# Shaping a nanobody to a loop-rich site on an esterase-family protein

A binder at this site had to satisfy two kinds of chemistry at once. The target's loops mix hydrophobic side chains, which favor burial, with acidic ones, which are costly to bury without a polar partner. The target was a phospholipase/carboxylesterase/thioesterase domain-containing protein from Sphaerotilaceae, and the binder was a nanobody.

Target sequence: MSIDPPANATPTPPAIVHLPASGAVDLCFVLLHGVGGDAASMAPLREALREQYPQAALVSLNGPEALADGGQAWFDVQGLDADTLLQRLDAALPALVQRIQAWGQHFELSWERVALAGFSQGATMALEAVQAQDQLAGRVLAFSGGHARAPQHAPQEVSLHLLHGLADELVPYQPVVAMARSLVALGADVTADVLPEVGHALHPKLVERGMEQLRTFVPARVWRSAMEAAQAQKDQEEEQAQADGAKPQA

Starting nanobody: DVQLVESGGGLVNPGGSLRLSCAASGRTSGILAMGWFRQAPGKEREFVVAITVYGYTKDAVSLEGRFTISRDNAKNTVYLQINSLRPEDTAVYYCASIRVFDGISVRRPESYDYWGQGTLVTVSS

Co-folded model of the target and the binder:
């Protein structure tokens, strides 16, 4: 019989982990559900990622707050206002950052090979996490959610994909579009997609658009490397031309 | 579970105003939205207005902005302000809450998990 005092909090349910069939993990997606969901509720996105990235580990996390009628949350939403939102979010972020880093370390992956994908409150947590911690993930897919506060800087070397429904009545798209413009003004690498006839759900159209963005979007860091290589080639060609051409009569 | 108790209904003259209250108690954590619906005699329950956990509001366009929702987080209460009352506004008004959202619309009664007993508003003709 234990004489220790009882714990003050319910333990967080374990993550749902899917590994590549090959056993070799080249990428890790960390999936973050919305209020009242859980790791299992991310299954539509998890299945789409499994099909497109058979080389990826897919880690669906559970939020630490158990709700009275079932499901999880990243922080309590009861009695939320502008100040308590930021307070609760800021209190929850350090643990989330540590969990994301631990999974990347577990698979022996650099941060560029880690991606976050969140729905609703989970999207907000993902966006705020890369805002708070440099070199946490190389990509964020934010489904039906945005920043809790105006972003303070461009997250370095992170591509952000905002995916939202035009008909979303829980989280309207307009503030998310405004946030995307703010991120672009700060120099962030951002896409924003607002799809017609889509409400507040991890909708198949949003998921497919997210998969398309992952396939086709070239991150700014890749473009910068290509531009640097092209300039270096141009400089080398000019140096050779000067060395070859010495005569003033041309 | 969640218990919702409406109050503030009554008899009112055309052109008048009324404020309804809905107090939520019990396991209120995780509520994503609260809304007002109404049902006139012989009609289906219709959407009036809703407010989300993040403070965003959605109202029925047909009601021409005469119905406004607000909340008092300290009291766990939402309010419905009804202005420029008309005889056709006579109905039982219901408060409802969403805990598990089906992703379709806050305007649908089927999206709401818990309902109050209703409060009658009568506008004299």
């Amino acid at each position: 019989m234990s004489i220790d005092p009882p714990a003050n909090a319910t333990p967080t349910p374990p993550a749902i982990v899917h590994l590549p069939a090959s056993g070799a993990v080249d990428l890790c997606f960390v999936l973050l559900h919305g209020v009242g969901g859980d790791a299992a509720s991310m299954a539509p996105l998890r299945e789409a990622l499994r099909e497109q990235y058979p080389q990826a580990a897919l880690v669906s996390l559970n939020g630490p707050e158990a709700l009275a009628d079932g499901g999880q949350a990243w922080f309590d939403v009861q009695g939320l206002d502008a100040d308590t939102l930021l307070q609760r979010l800021d209190a929850a972020l350090p643990a989330l950052v540590q969990r994301i880093q631990a999974w990347g370390q577990h698979f022996e992956l650099s941060w560029e090979r880690v991606a976050l994908a969140g729905f609703s409150q989970g999207a907000t947590m993902a966006l705020e996490a890369v805002q708070a911690q440099d070199q946490l993930a190389g990509r964020v897919l934010a489904f039906s959610g945005g920043h809790a506060r105006a972003p303070q800087h461009a997250p370095q070397e992170v591509s952000l994909h905002l995916l939202h429904g035009l008909a979303d009545e829980l989280v309207p798209y307009q503030p998310v579009v405004a946030m995307a413009r703010s991120l672009v003004a700060l120099g962030a690498d951002v896409t924003a997609d607002v799809l017609p006839e889509v409400g507040h759900a991890l909708h198949p159209k949003l998921v497919e658009r997210g998969m398309e963005q992952l396939r086709t979007f070239v991150p700014a860091r890749v473009w910068r490397s290509a531009m640097e290589a092209a300039q270096a080639q141009k400089d080398q060609e000019e140096e050779q031309a000067q060395a070859d051409g010495a005569k003033p009569q041309a | 579970d969640v218990q919702l108790v409406e109050s503030g209904g009554g008899l009112v003259n055309p052109g008048g105003s009324l404020r309804l209250s809905c107090a939520a108690s019990g396991r209120t954590s995780g509520i994503l939205a609260m809304g007002w619906f109404r049902q006139a005699p012989g009609k289906e329950r219709e959407f009036v207005v809703a407010i989300t956990v993040y403070g965003y509001t959605k109202d029925a366009v047909s009601l021409e902005g005469r119905f406004t929702i607000s909340r008092d987080n300290a009291k766990n209460t939402v309010y419905l302000q009804i202005n420029s009352l008309r005889p056709e506004d006579t109905a039982v008004y219901y408060c409802a809450s969403i805990r598990v959202f089906d992703g379709i619309s806050v305007r649908r009664p089927e999206s709401y998990d818990y309902w109050g007993q209703g409060t009658l508003v009568t506008v004299s003709s």

Nothing was measured in a lab: every structure and outcome here was computed. Residues are numbered sequentially along each chain, not by an antibody scheme. Each variant carried one swap in the binder and was compared with the parent sequence, the best design up to that point.

## L32P

The L32P variant was predicted to bind far less strongly than the parent sequence. In CDR1, L32 had rested against the target's V35 and L170, and with proline the binder could not be placed reliably. Proline's short reach and constrained backbone may both have hurt.

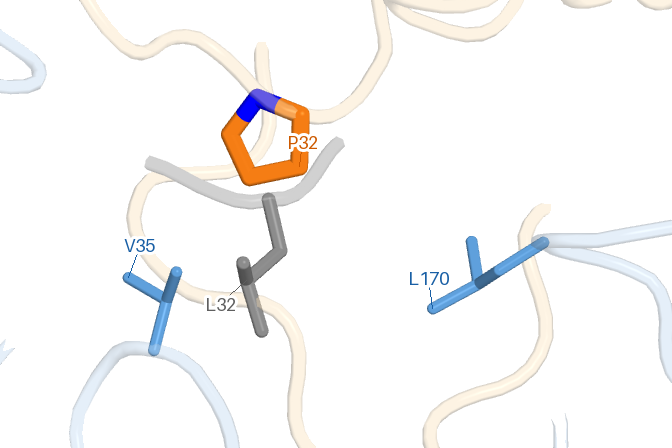
L32P near the target's V35 and L170, with the old side chain gray, the new one orange and target residues blue. Throughout, dashed lines are the polar contacts of just the one model drawn; the text counts only contacts that most of the models share.

## G30Q

Introducing G30Q brought a steep decline in predicted binding. G30, also in CDR1, had only grazed the target's V35, L67 and V77, and the variant gave no trustworthy pose. Glycine may have allowed a close approach or a loop shape that glutamine could not.

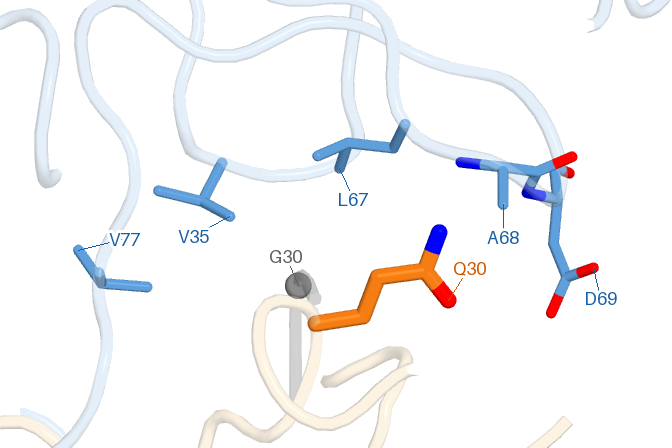
G30Q with the target's V35, L67, A68, D69 and V77.

## R99Y

The modeled complex suggested that R99Y loosened binding. In CDR3, R99 had lain against the target's D69 and formed a salt bridge with it. Tyrosine kept the contact without the charge pairing. Its rigid ring may have suited this acidic spot poorly, though this swap alone could not separate shape from charge.

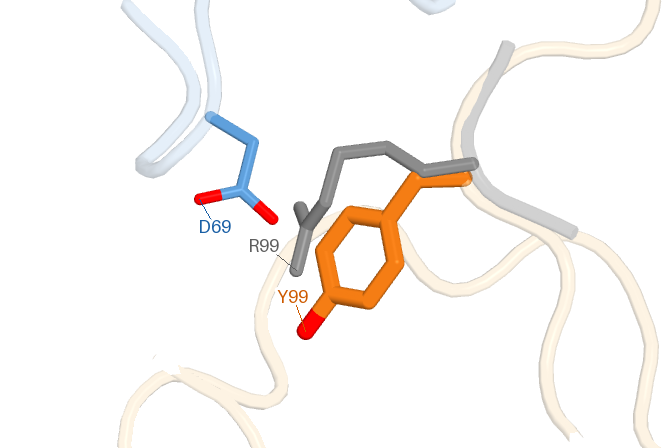
R99Y beside the target's D69.

## Y56I

The computed verdict on Y56I was sharply reduced binding. In CDR2, Y56 had covered the target's V171, P172 and P175, whereas isoleucine left the pose uncertain. Aromatic faces stack well against proline rings, which may explain why a branched side chain fell short.

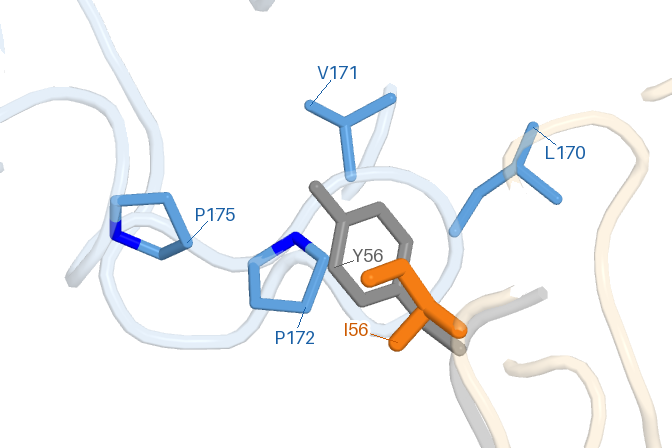
Y56I with the target's L170, V171, P172 and P175.

## R107N

With R107N, predicted binding stayed flat. This CDR3 swap reduced a salt bridge with the target's E169 to a glancing contact. Meanwhile, the binder's K58 paired with E169, and its S29 and G103 gained hydrogen bonds to the backbones of the target's A68 and H200, respectively. These gains may have offset the loss. The swap was not kept.

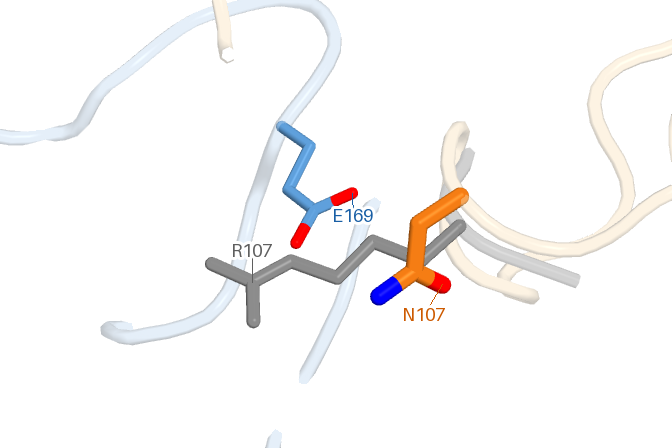
R107N beside the target's E169.

## Y56L

The Y56L variant appeared to bind far less strongly in the prediction. As with isoleucine, no dependable pose replaced the one in which tyrosine covered the target's V171, P172 and P175. Together, these variants suggested that hydrophobicity was not enough, and that tyrosine's flat shape or reach mattered.

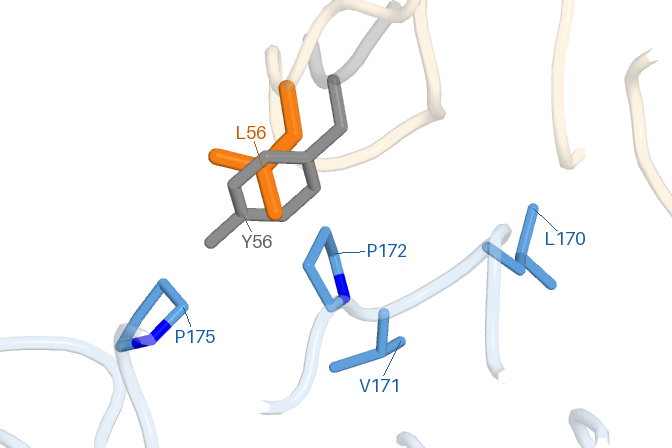
Y56L with the target's L170, V171, P172 and P175.

## V106Y

Introducing V106Y produced a large drop in modeled binding. In CDR3, V106 had nestled against the target's E169 and hydrogen-bonded to it through its own backbone. The variant could not be positioned with confidence, perhaps because the larger ring crowded that close approach.

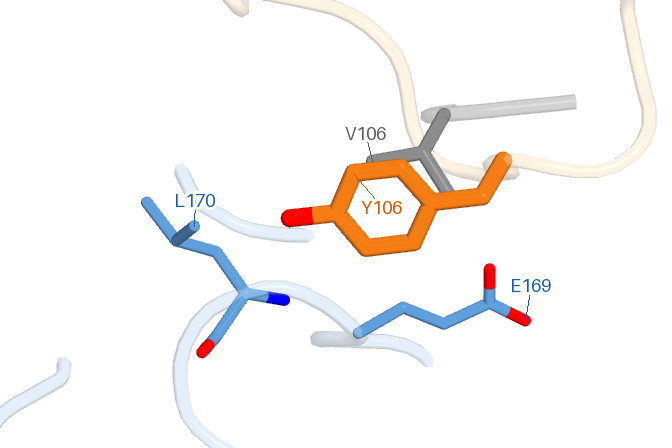
V106Y near the target's E169 and L170.

## S29N

The modeled complex indicated that S29N tightened binding. In CDR1, S29 had only brushed the target's L67, A68, D76 and Q78. Asparagine leaned against Q78 and hydrogen-bonded to D76 and to the backbones of V77 and Q78. Its longer amide, both donor and acceptor, probably reached partners that serine had missed. This variant became the parent sequence.

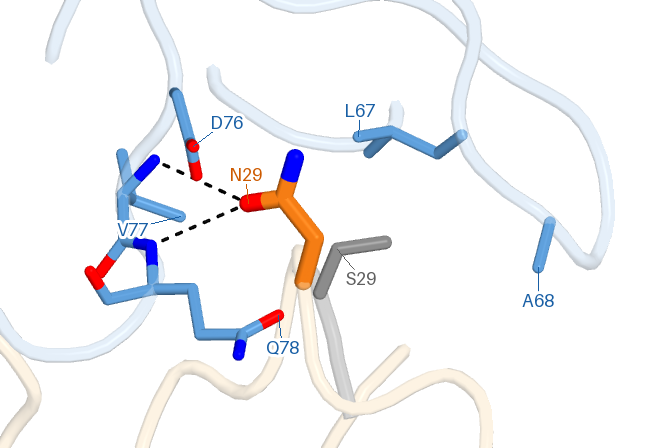
S29N with the target's L67, A68, D76, V77 and Q78.

## T28L

The computed verdict on T28L was improved binding. At this CDR1 position, a hydrogen bond to the target's Q78 gave way to packing against it, and the binder's N29 lost its bond to the Q78 backbone. Exposed hydrogen bonds compete with water, so covering the glutamine may have been worth more. The swap was carried forward.

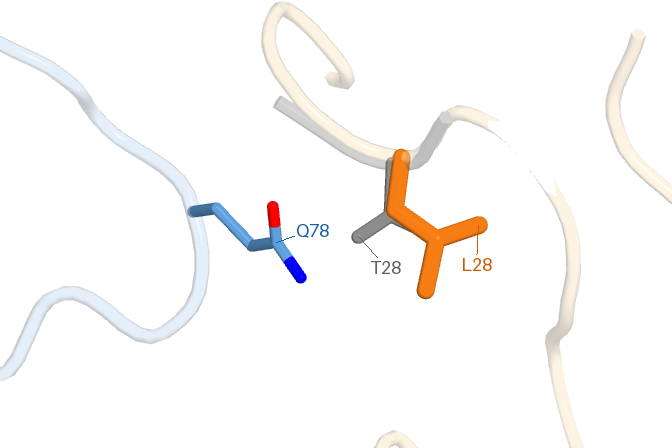
T28L beside the target's Q78.

## K58Y

With K58Y, predicted binding went up. In CDR2, K58 had made only marginal contact with the target's E169. Tyrosine lay against that residue and hydrogen-bonded to its backbone, while the binder's Y54 gained contact with the target's L170. A well-seated ring apparently offered more than a loosely placed opposite charge. This swap joined the parent sequence.

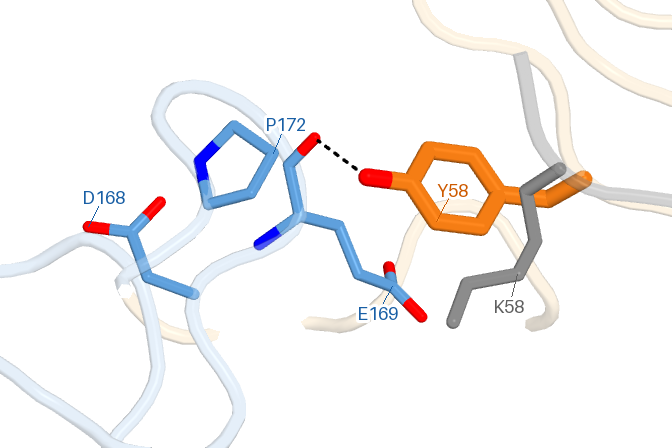
K58Y with the target's D168, E169 and P172.

## N29S

The N29S variant was predicted to bind more strongly than the parent sequence. By now, N29 touched the target's L67 and hydrogen-bonded to D76, without its earlier backbone bonds. The restored serine instead bonded to the backbone of the target's A68. The preferred residue here seemed to depend on its surroundings, which now included the binder's L28 and Y58. The reversion was kept.

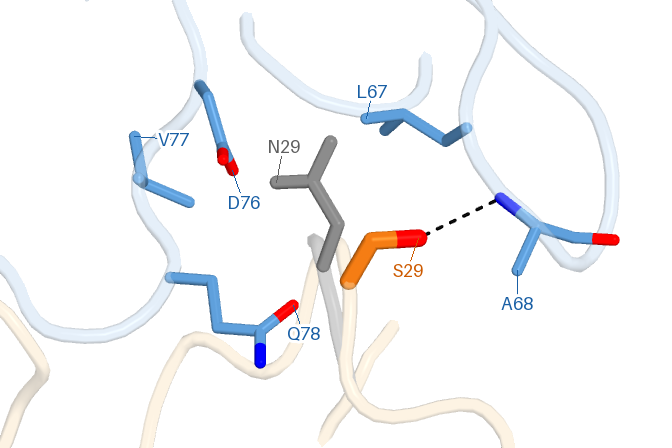
N29S with the target's L67, A68, D76, V77 and Q78.

## S105D

Introducing S105D led to a decline in predicted binding. In CDR3, S105 had hydrogen-bonded to the target's E169. Aspartate removed that bond and put one negative charge near another, so repulsion was a likely contributor.

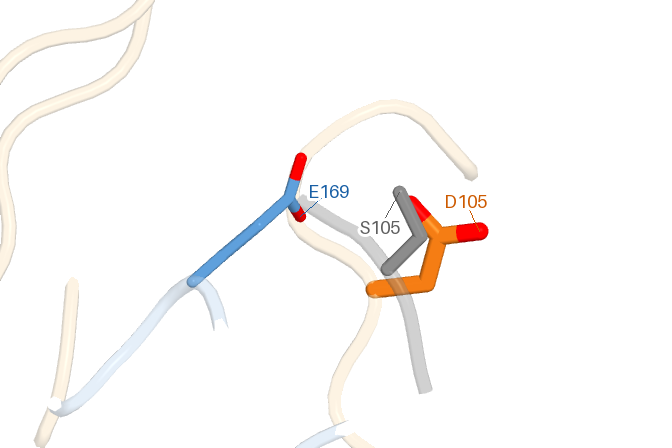
S105D beside the target's E169.

## I104L

The modeled complex suggested that I104L left binding about the same. Both side chains at this CDR3 position only skimmed the target's E169, so their shapes probably mattered little. The binder's Y54 lost contact with the target's V171 at no evident cost. The swap was not kept.

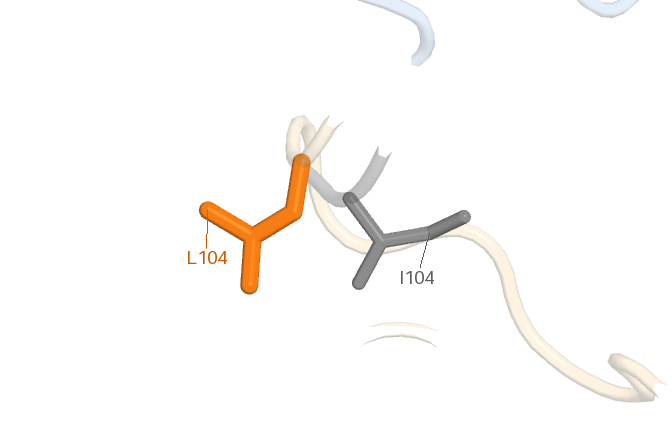
I104L, with no target residue close enough to be drawn.

## R99M

The computed verdict on R99M was essentially unchanged binding. Methionine gave up the salt bridge and scarcely reached the target's D69. The binder's Y114 settled against D69, while its L32 lost contact with the target's L170. The salt bridge thus looked dispensable in this background, hinting that tyrosine's earlier cost involved its shape. R99 was retained.

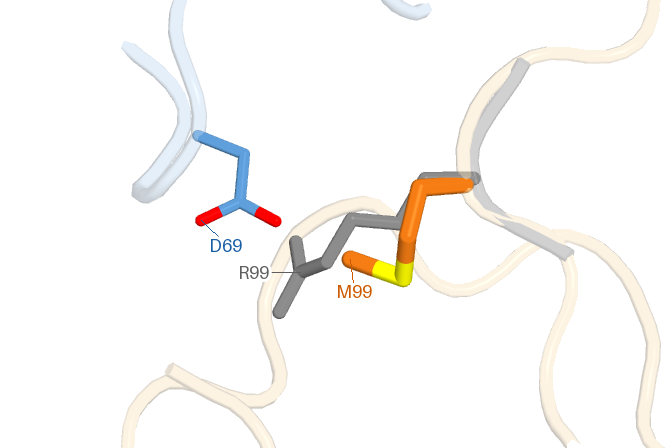
R99M beside the target's D69.

## L32V

With L32V, modeled binding went down. Valine still touched the target's L170 but no longer reached V35. Like the proline result, this suggested that leucine's length was useful at this hydrophobic patch.

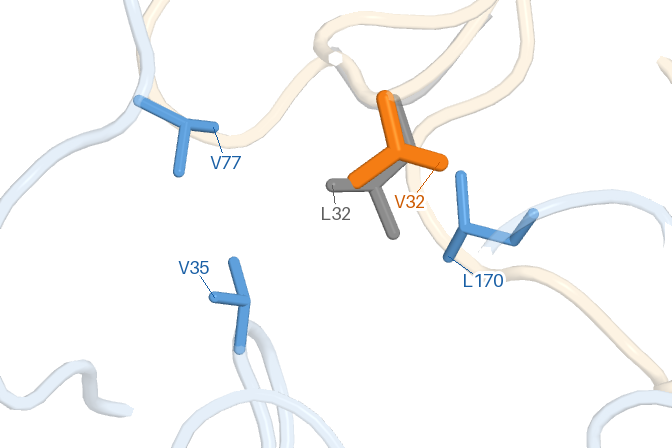
L32V with the target's V35, V77 and L170.

## G103T

The G103T variant was predicted to bind less strongly than the parent sequence. In CDR3, G103 had formed a backbone-to-backbone hydrogen bond with the target's H200. Threonine lost it and touched the target's A201 instead. Its branched side chain may have pushed the loop out of bonding position.

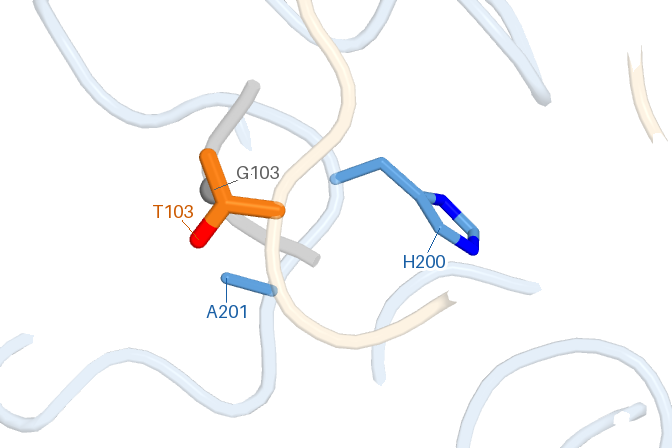
G103T near the target's H200 and A201.

## The resulting design

The best design overall was T28L + K58Y, with position 29 back at serine. It was predicted to bind far better than the starting nanobody, and its modeled interface was confident.

Final nanobody: DVQLVESGGGLVNPGGSLRLSCAASGRLSGILAMGWFRQAPGKEREFVVAITVYGYTYDAVSLEGRFTISRDNAKNTVYLQINSLRPEDTAVYYCASIRVFDGISVRRPESYDYWGQGTLVTVSS

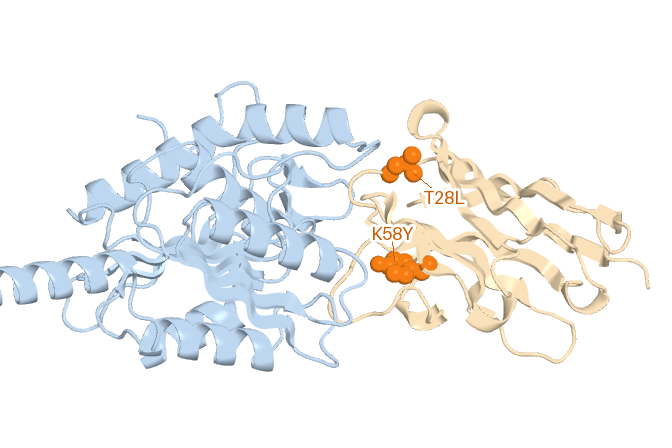
The final complex, with the target pale blue, the binder pale orange and side chains that differ from the start as orange spheres.

## What this target wants from a binder

The predictions favored hydrophobic side chains with enough reach: the binder's L32 across the target's V35 and L170, Y56 against P172, and L28 against Q78. The binder's V53, Y54 and F101 added packing, and framework residues R71 and N73 bonded to the backbone of the target's L80, although none of these was varied.

Around the target's E169, the predictions favored tyrosine at binder position 58, a neutral hydrogen-bond donor at 105 and compact valine at 106. Position 29 took a small polar residue, with serine preferred in the final background. The salt bridges from the binder's R99 and R107 each appeared replaceable.

In the binder, the predictions argued against replacing glycine at 30 or 103, shortening L32, trading Y56 for an aliphatic residue, placing tyrosine at 99 or 106, and adding a negative charge at 105.